Biochemist: The target is immunity protein Imm1 from Actinosynnema sp. ALI-1.44, or possibly one domain of it. The site is a surface of strands, with neighbouring loops and the C-terminal tail.

Target: MVVVTLDGLDEQGDKSVIATTPAELDGALNRLRLLSRGRPVLAEASVENPMAVLSIGVHGDRGVLYYSGADHVEGAFSTGDSGSDVPEILYYYMGSDTSFPPNSEIPIEAVRQAAHEFMTTGQRPTGVQWQPRPAQTGPVESEWPL

Starting minibinder, 71 residues: MSAKEEAFEELYRLMKEFGFVDEVEELPEAAFRFFMRRVKHRLSSSRMRRYRRLFRHNRDEVLEYVRRQRR

Predicted complex (target, then binder):
């Protein structure tokens, strides 16, 4: 069991939430679900020593995960069971859009279970199928949004 | 220098000031998120969003910029 710091739950964006127990983690996940009533939203859960991050997205009865840590330096996204025909989807972290690859959404209960495993181990959840970050194709655009 | 490259330079200088250059090069996704938490007291919300978008959309270019600065 490790201490998890969650960001993205504070409406003003200046406070982290610290979860030291499974009940506190459930409370944070419930807050995230309430924030998601208008659009898909993301929180970033992190642990230290060693550093690892689990991005947790909620979209109604579905959600997404992204993991990066020393065991998976390039990061990985959750994989659903709908195949590659499902388009990419945007989740919003503190008002900023984050793209998740096609077929990354999984049932919300799988998201909750993965968050608890992350709190237990500080490592990539094993109850989820993972896909790599999509390869960048073509020349890199130099254009800067806004 | 383009606006994008100016943003890379700004981000690099902040990462260097806060001691995250090595970590971002070694463990870019996790270290970047830790760095953003550390620096958020120095930046406006709009600037925080810009750096997150910059890194999300241009991660490999940011890492290449970091590598070039260290050579």
């Amino acid at each position: 069991m490790v201490v998890v710091t969650l960001d993205g739950l504070d409406e003003q964006g200046d406070k982290s939430v610290i979860a030291t127990t499974p009940a506190e983690l459930d409370g944070a996940l419930n807050r995230l679900r309430l924030l998601s009533r208008g659009r898909p939203v993301l929180a970033e859960a992190s642990v230290e020593n060693p550093m690892a991050v689990l991005s947790i997205g909620v979209h109604g009865d579905r959600g997404v995960l992204y993991y990066s840590g020393a065991d998976h330096v390039e990061g990985a996204f959750s994989t659903g069971d709908s195949g590659s025909d499902v388009p990419e989807i945007l989740y919003y972290y503190m008002g900023s859009d984050t793209s998740f690859p096609p077929n990354s959404e999984i049932p919300i209960e799988a998201v909750r279970q993965a968050a608890h495993e992350f709190m237990t181990t500080g490592q990539r959840p094993t109850g989820v199928q993972w896909q790599p970050r999509p390869a960048q194709t073509g020349p890199v655009e130099s254009e800067w949004p806004l | 220098m383009s606006a994008k490259e100016e943003a890379f330079e700004e981000l690099y200088r902040l990462m260097k000031e806060f001691g995250f250059v090595d970590e971002v090069e070694e463990l870019p996704e996790a270290a970047f998120r830790f760095f953003m938490r550390r620096v958020k007291h120095r930046l406006s919300s709009s600037r925080m969003r810009r750096y997150r978008r910059l890194f999300r959309h241009n991660r490999d270019e940011v890492l290449e910029y970091v590598r070039r600065q260290r050579r």

Structural biologist: All the structures and outcomes here are computed, not measured.

Biochemist: The starting design is our running best. What do the binder substitutions L27M and F34D do?

Structural biologist: Loop residue L27 rests on the target's G69, A70 and V73, while F34 in helix 3 covers its S46, E48, M51 and V53. By the model, the variant is far less likely to bind. No reliable pose emerges, but an acid probably suits neither the hydrophobic patch nor nearby E48.

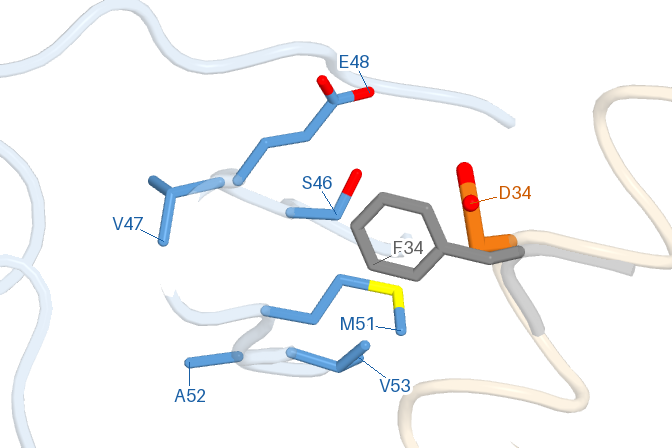
F34D beside target E48, M51 and V53, with the old side chain gray, the new one orange and target residues blue. These views use one predicted model apiece and draw its polar contacts as dashes; the text goes by what most predictions agree on, which may be fewer bonds.

Biochemist: What about K4I, R53K and L54R?

Structural biologist: K4 in helix 1 and L54 in helix 4 lie against target W144, and R53 grazes target D97. Predicted binding becomes far less likely. The binder's placement is uncertain, though putting a charge where leucine meets tryptophan may contribute.

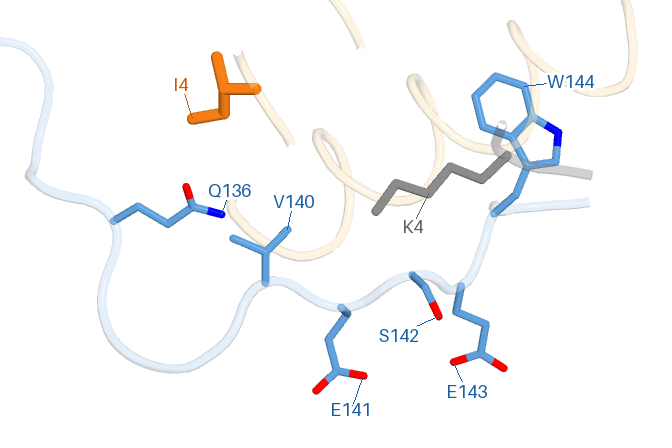
K4I, overlaid on the earlier design's pose, near target E141 and W144.

Biochemist: How does the trial of L27A with R59Y go?

Structural biologist: L27 contacts the target around A70, and R59 in helix 4 pairs with target E74, close to the target's positive R133. The model makes this variant less likely to bind. It gives no dependable pose, but tyrosine cannot keep that salt bridge, and alanine offers less packing surface.

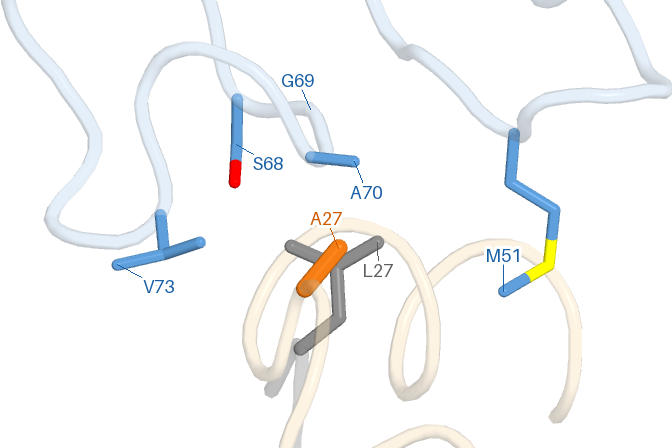
L27A near target G69, A70 and V73.

Biochemist: And L27R with R50L?

Structural biologist: L27 has the same partners, and R50 in helix 4 leans on target W144. Binding is less likely, by the model. L50 reaches target W144 and P145, but R27 keeps only V73, so losing the target's G69 and A70 may be the cost.

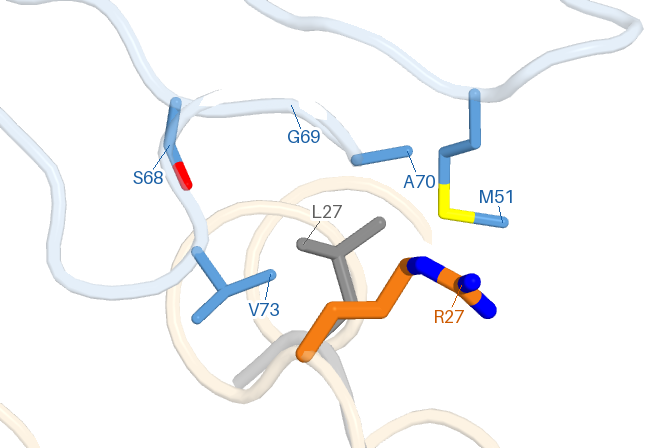
L27R near target G69, A70 and V73.

Biochemist: What happens with E29G and R52Q?

Structural biologist: E29 in helix 3 hydrogen-bonds to target Y66, contacts S68 and pairs with R133, while R52 in helix 4 lies on target Y93. This design is predicted to be less likely to bind. Its pose is unresolved, but glycine removes a well-connected side chain and may loosen the helix.

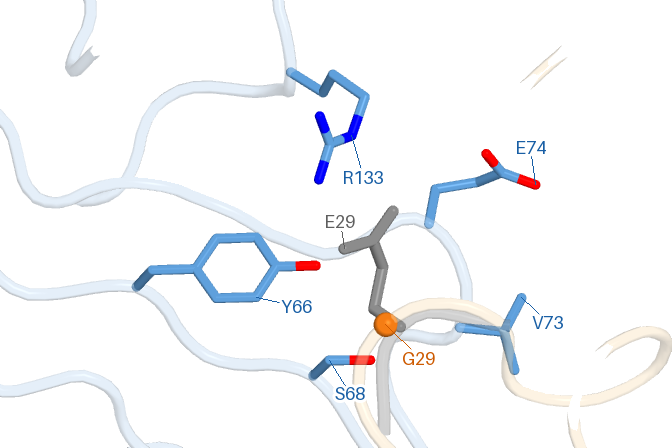
E29G near target Y66, S68 and R133.

Biochemist: And A7W with K40Q?

Structural biologist: A7 in helix 1 just brushes target W144, and K40 in helix 3 forms a salt bridge with target D7. The model rates binding less likely and cannot place the binder reliably. Either the lost charge or the added bulk could be responsible.

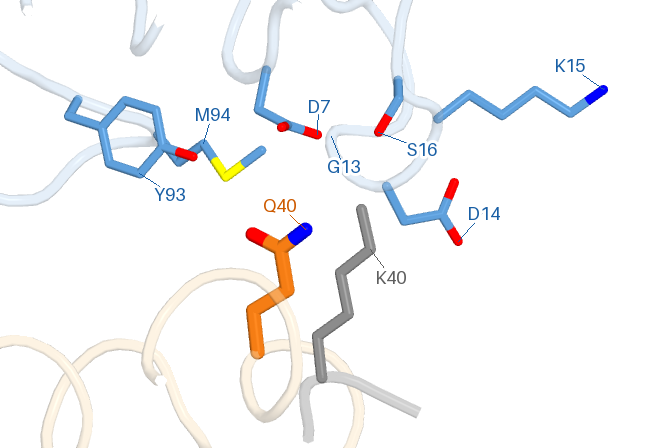
K40Q near target D7, D14 and S16.

Biochemist: What do L27N and R33H do?

Structural biologist: L27 sits on the target's G69, A70 and V73. R33 in helix 3 lies against target V53 and Y66 and pairs with E44. The variant is far more likely to bind, by the model, and becomes the running best. N27 keeps G69 and A70 and hydrogen-bonds to the backbone of target M51. H33 touches target D7 and V53 and hydrogen-bonds to E44 and S46. The binder's A30 now meets target A52, although K40 loses its salt bridge. Compact polar side chains may seat the binder better, but neither substitution can be credited alone.

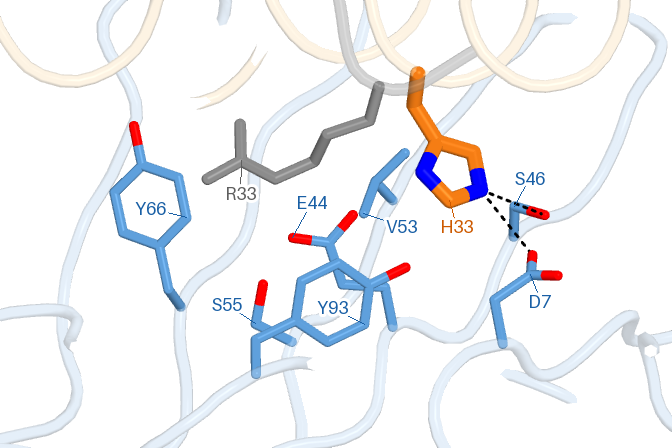
R33H among target D7, E44, S46 and V53.

Biochemist: From that design, what about E26A and K40P?

Structural biologist: E26 in helix 2 skims target V73, and K40 now hydrogen-bonds to the backbone of target D14. Modelled binding is far less likely. A26 still skims V73, whereas P40 has no lasting contact. Proline probably also distorts helix 3.

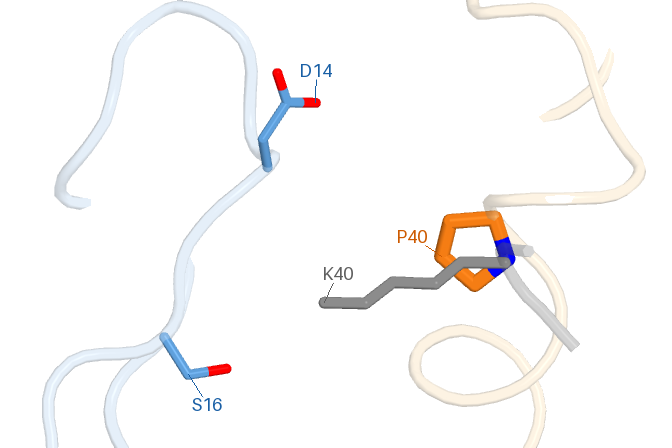
K40P near target D14 and S16.

Biochemist: And R49I with R52E?

Structural biologist: In helix 4, R49 lightly touches target M94, G95 and S96, and R52 rests on target Y93. The pair leaves the design far less likely to bind, by the model. I49 grazes only M94 and E52 keeps Y93, but the binder's H33 and R59 lose hydrogen bonds to target E44 and E74, respectively. Reversing a charge near an acidic surface may be the trouble.

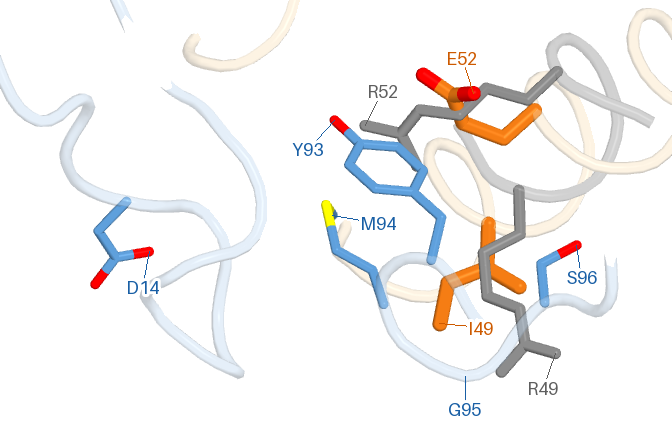
R52E and R49I near target Y93, M94 and S96.

Biochemist: How do K40R and R56K fare?

Structural biologist: K40 bonds to the backbone of target D14, while R56 in helix 4 hardly reaches target D97 and T98. The model finds this variant more likely to bind, making it the running best. R40 forms a salt bridge with target D7, hydrogen-bonds to S16 and lies along D14 and K15. K56 bonds to the D97 backbone. Arginine's broad tip plausibly links more partners at position 40, though either substitution could help.

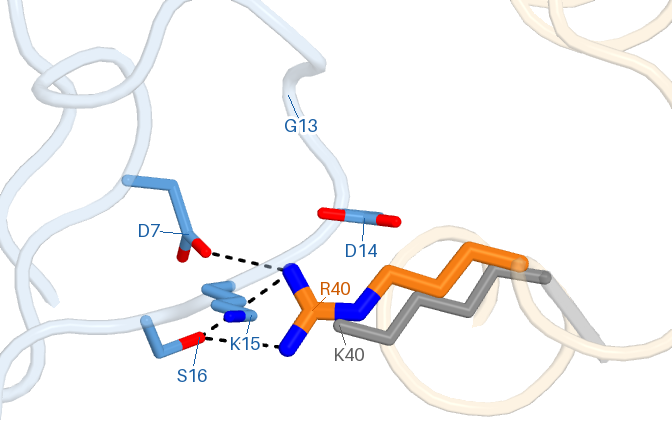
K40R beside target D7, D14, K15 and S16.

Biochemist: What about F34E with R49Y?

Structural biologist: F34 covers target S46, V47, E48 and M51, and R49 brushes target M94 and S96. Binding is predicted to be far less likely. Y49 settles on S96, but E34 keeps only its M51 packing and sits near negative E48. Lost ring contacts and repulsion would also fit the F34D trial.

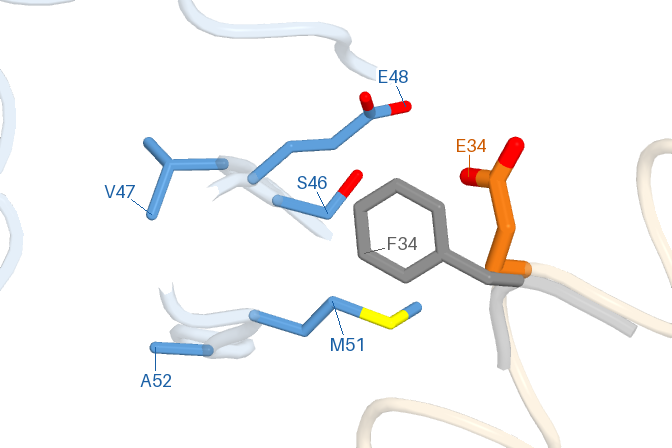
F34E near target S46, E48 and M51.

Biochemist: And H33G with R37T?

Structural biologist: H33 contacts target D7, E44 and V53. One helical turn along, R37 lies on target T5, pairs with D7 and hydrogen-bonds to S46. By the model, this design is far less likely to bind. No trustworthy pose results, and shortening both side chains presumably dismantles that polar network.

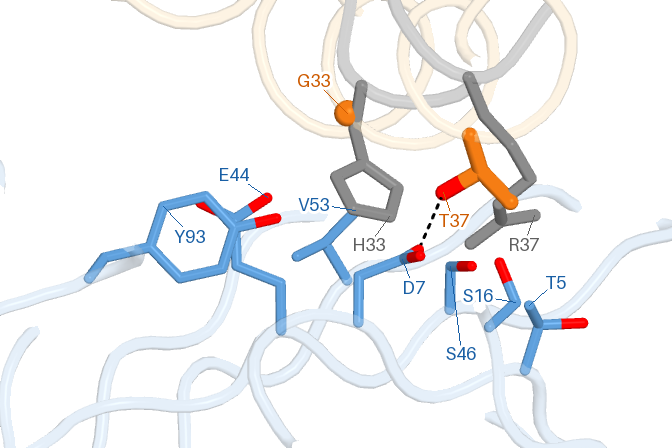
R37T and H33G near target T5, D7, E44 and S46.

Biochemist: What comes of E29D, R49V and R50F?

Structural biologist: E29 engages target Y66, S68 and R133, R49 grazes target M94 and S96, and R50 lies on target W144 and L146. Together the substitutions make binding more likely in the model, giving a new running best. D29 gives up the R133 salt bridge but hydrogen-bonds to both Y66 and S68. V49 stays peripheral, and F50 rests on target P145 and L146. The shorter acid may suit the hydroxyls, and the ring the hydrophobic tail, but their effects cannot be separated.

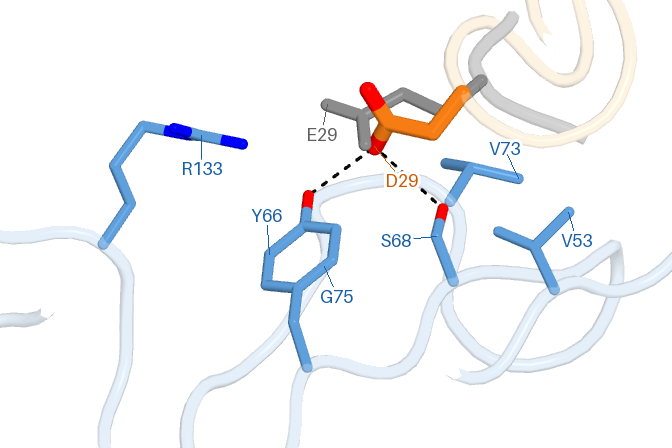
E29D near target Y66, S68 and R133.

Biochemist: And A3K with R53K?

Structural biologist: A3 in helix 1 has no stable contact, while R53 in helix 4 now pairs with target D97. The predicted likelihood of binding is about the same, so the running best stays. K3 finds no partner, and K53 trades the salt bridge for contact with target S96, suggesting that bridge is dispensable.

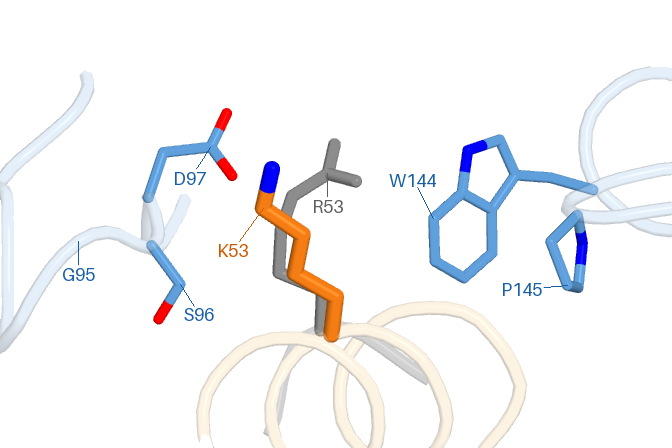
R53K near target S96 and D97.

Biochemist: What about A30V and S45K?

Structural biologist: A30 in helix 3 nestles against target M51 and A52, and S45 in helix 4 has no regular partner. The variant is about as likely to bind, by the model, and is not carried forward. V30 meets target M51 and V53, while K45 reaches target M94 and the E11 backbone. The binder's N27 loses its hold on target M51 and G69, so gains and losses may cancel.

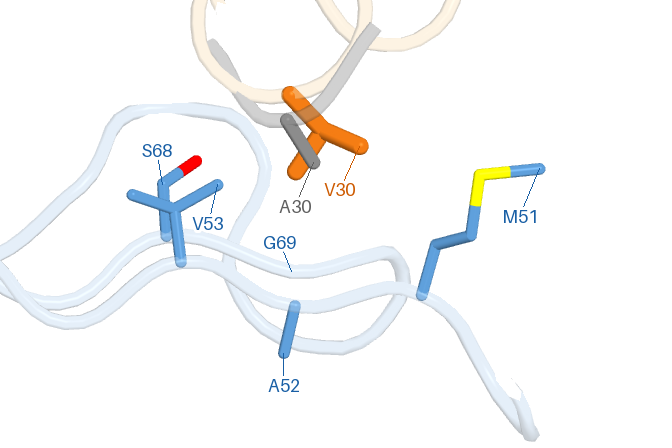
A30V beside target M51, A52 and V53.

Biochemist: And S45A with R52K?

Structural biologist: S45 is unengaged, whereas R52 now spans target Y93, M94 and S96. The model judges binding less likely. A45 stays free and K52 only brushes Y93 and M94, suggesting that arginine's shape matters beyond its charge.

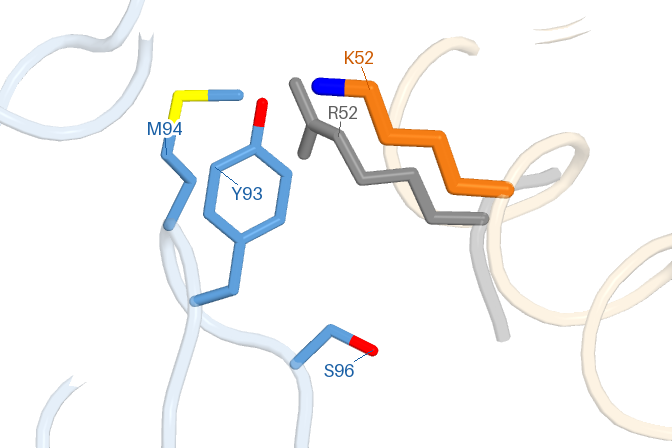
R52K near target Y93, M94 and S96.

Biochemist: Which design is best overall?

Structural biologist: The one carrying L27N, E29D, R33H, K40R, R49V, R50F and R56K. By the model, it is far more likely to bind than the start, and its interface is confidently predicted.

Its sequence: MSAKEEAFEELYRLMKEFGFVDEVEENPDAAFHFFMRRVRHRLSSSRMVFYRRLFKHNRDEVLEYVRRQRR

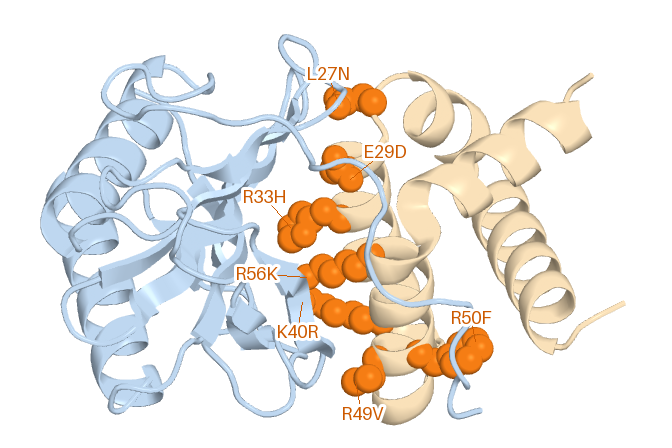
The final complex, with the target pale blue, the binder pale orange and side chains that differ from the start as orange spheres.

Biochemist: What does this target want from a binder?

Structural biologist: Substitutions come in groups here, so individual preferences are inferred. The predictions favor an interface centred on helix 3: a short acid at 29 for target Y66 and S68, histidine at 33 near target E44 and S46, an aromatic ring at 34 over target M51, and arginines at 37 and 40 for target D7. Just before that helix, asparagine at 27 bonds to the target's backbone. In helix 4, they favor arginine at 52 against target Y93, and hydrophobic side chains at 50 and 54 for the target's tail.

They disfavor acids at 34 or 52, glycine or proline at helix 3's contact positions, and possibly a charge at 54. Arginine and lysine need judging site by site: they look interchangeable at 53, but the predictions favor arginine at 40 and 52.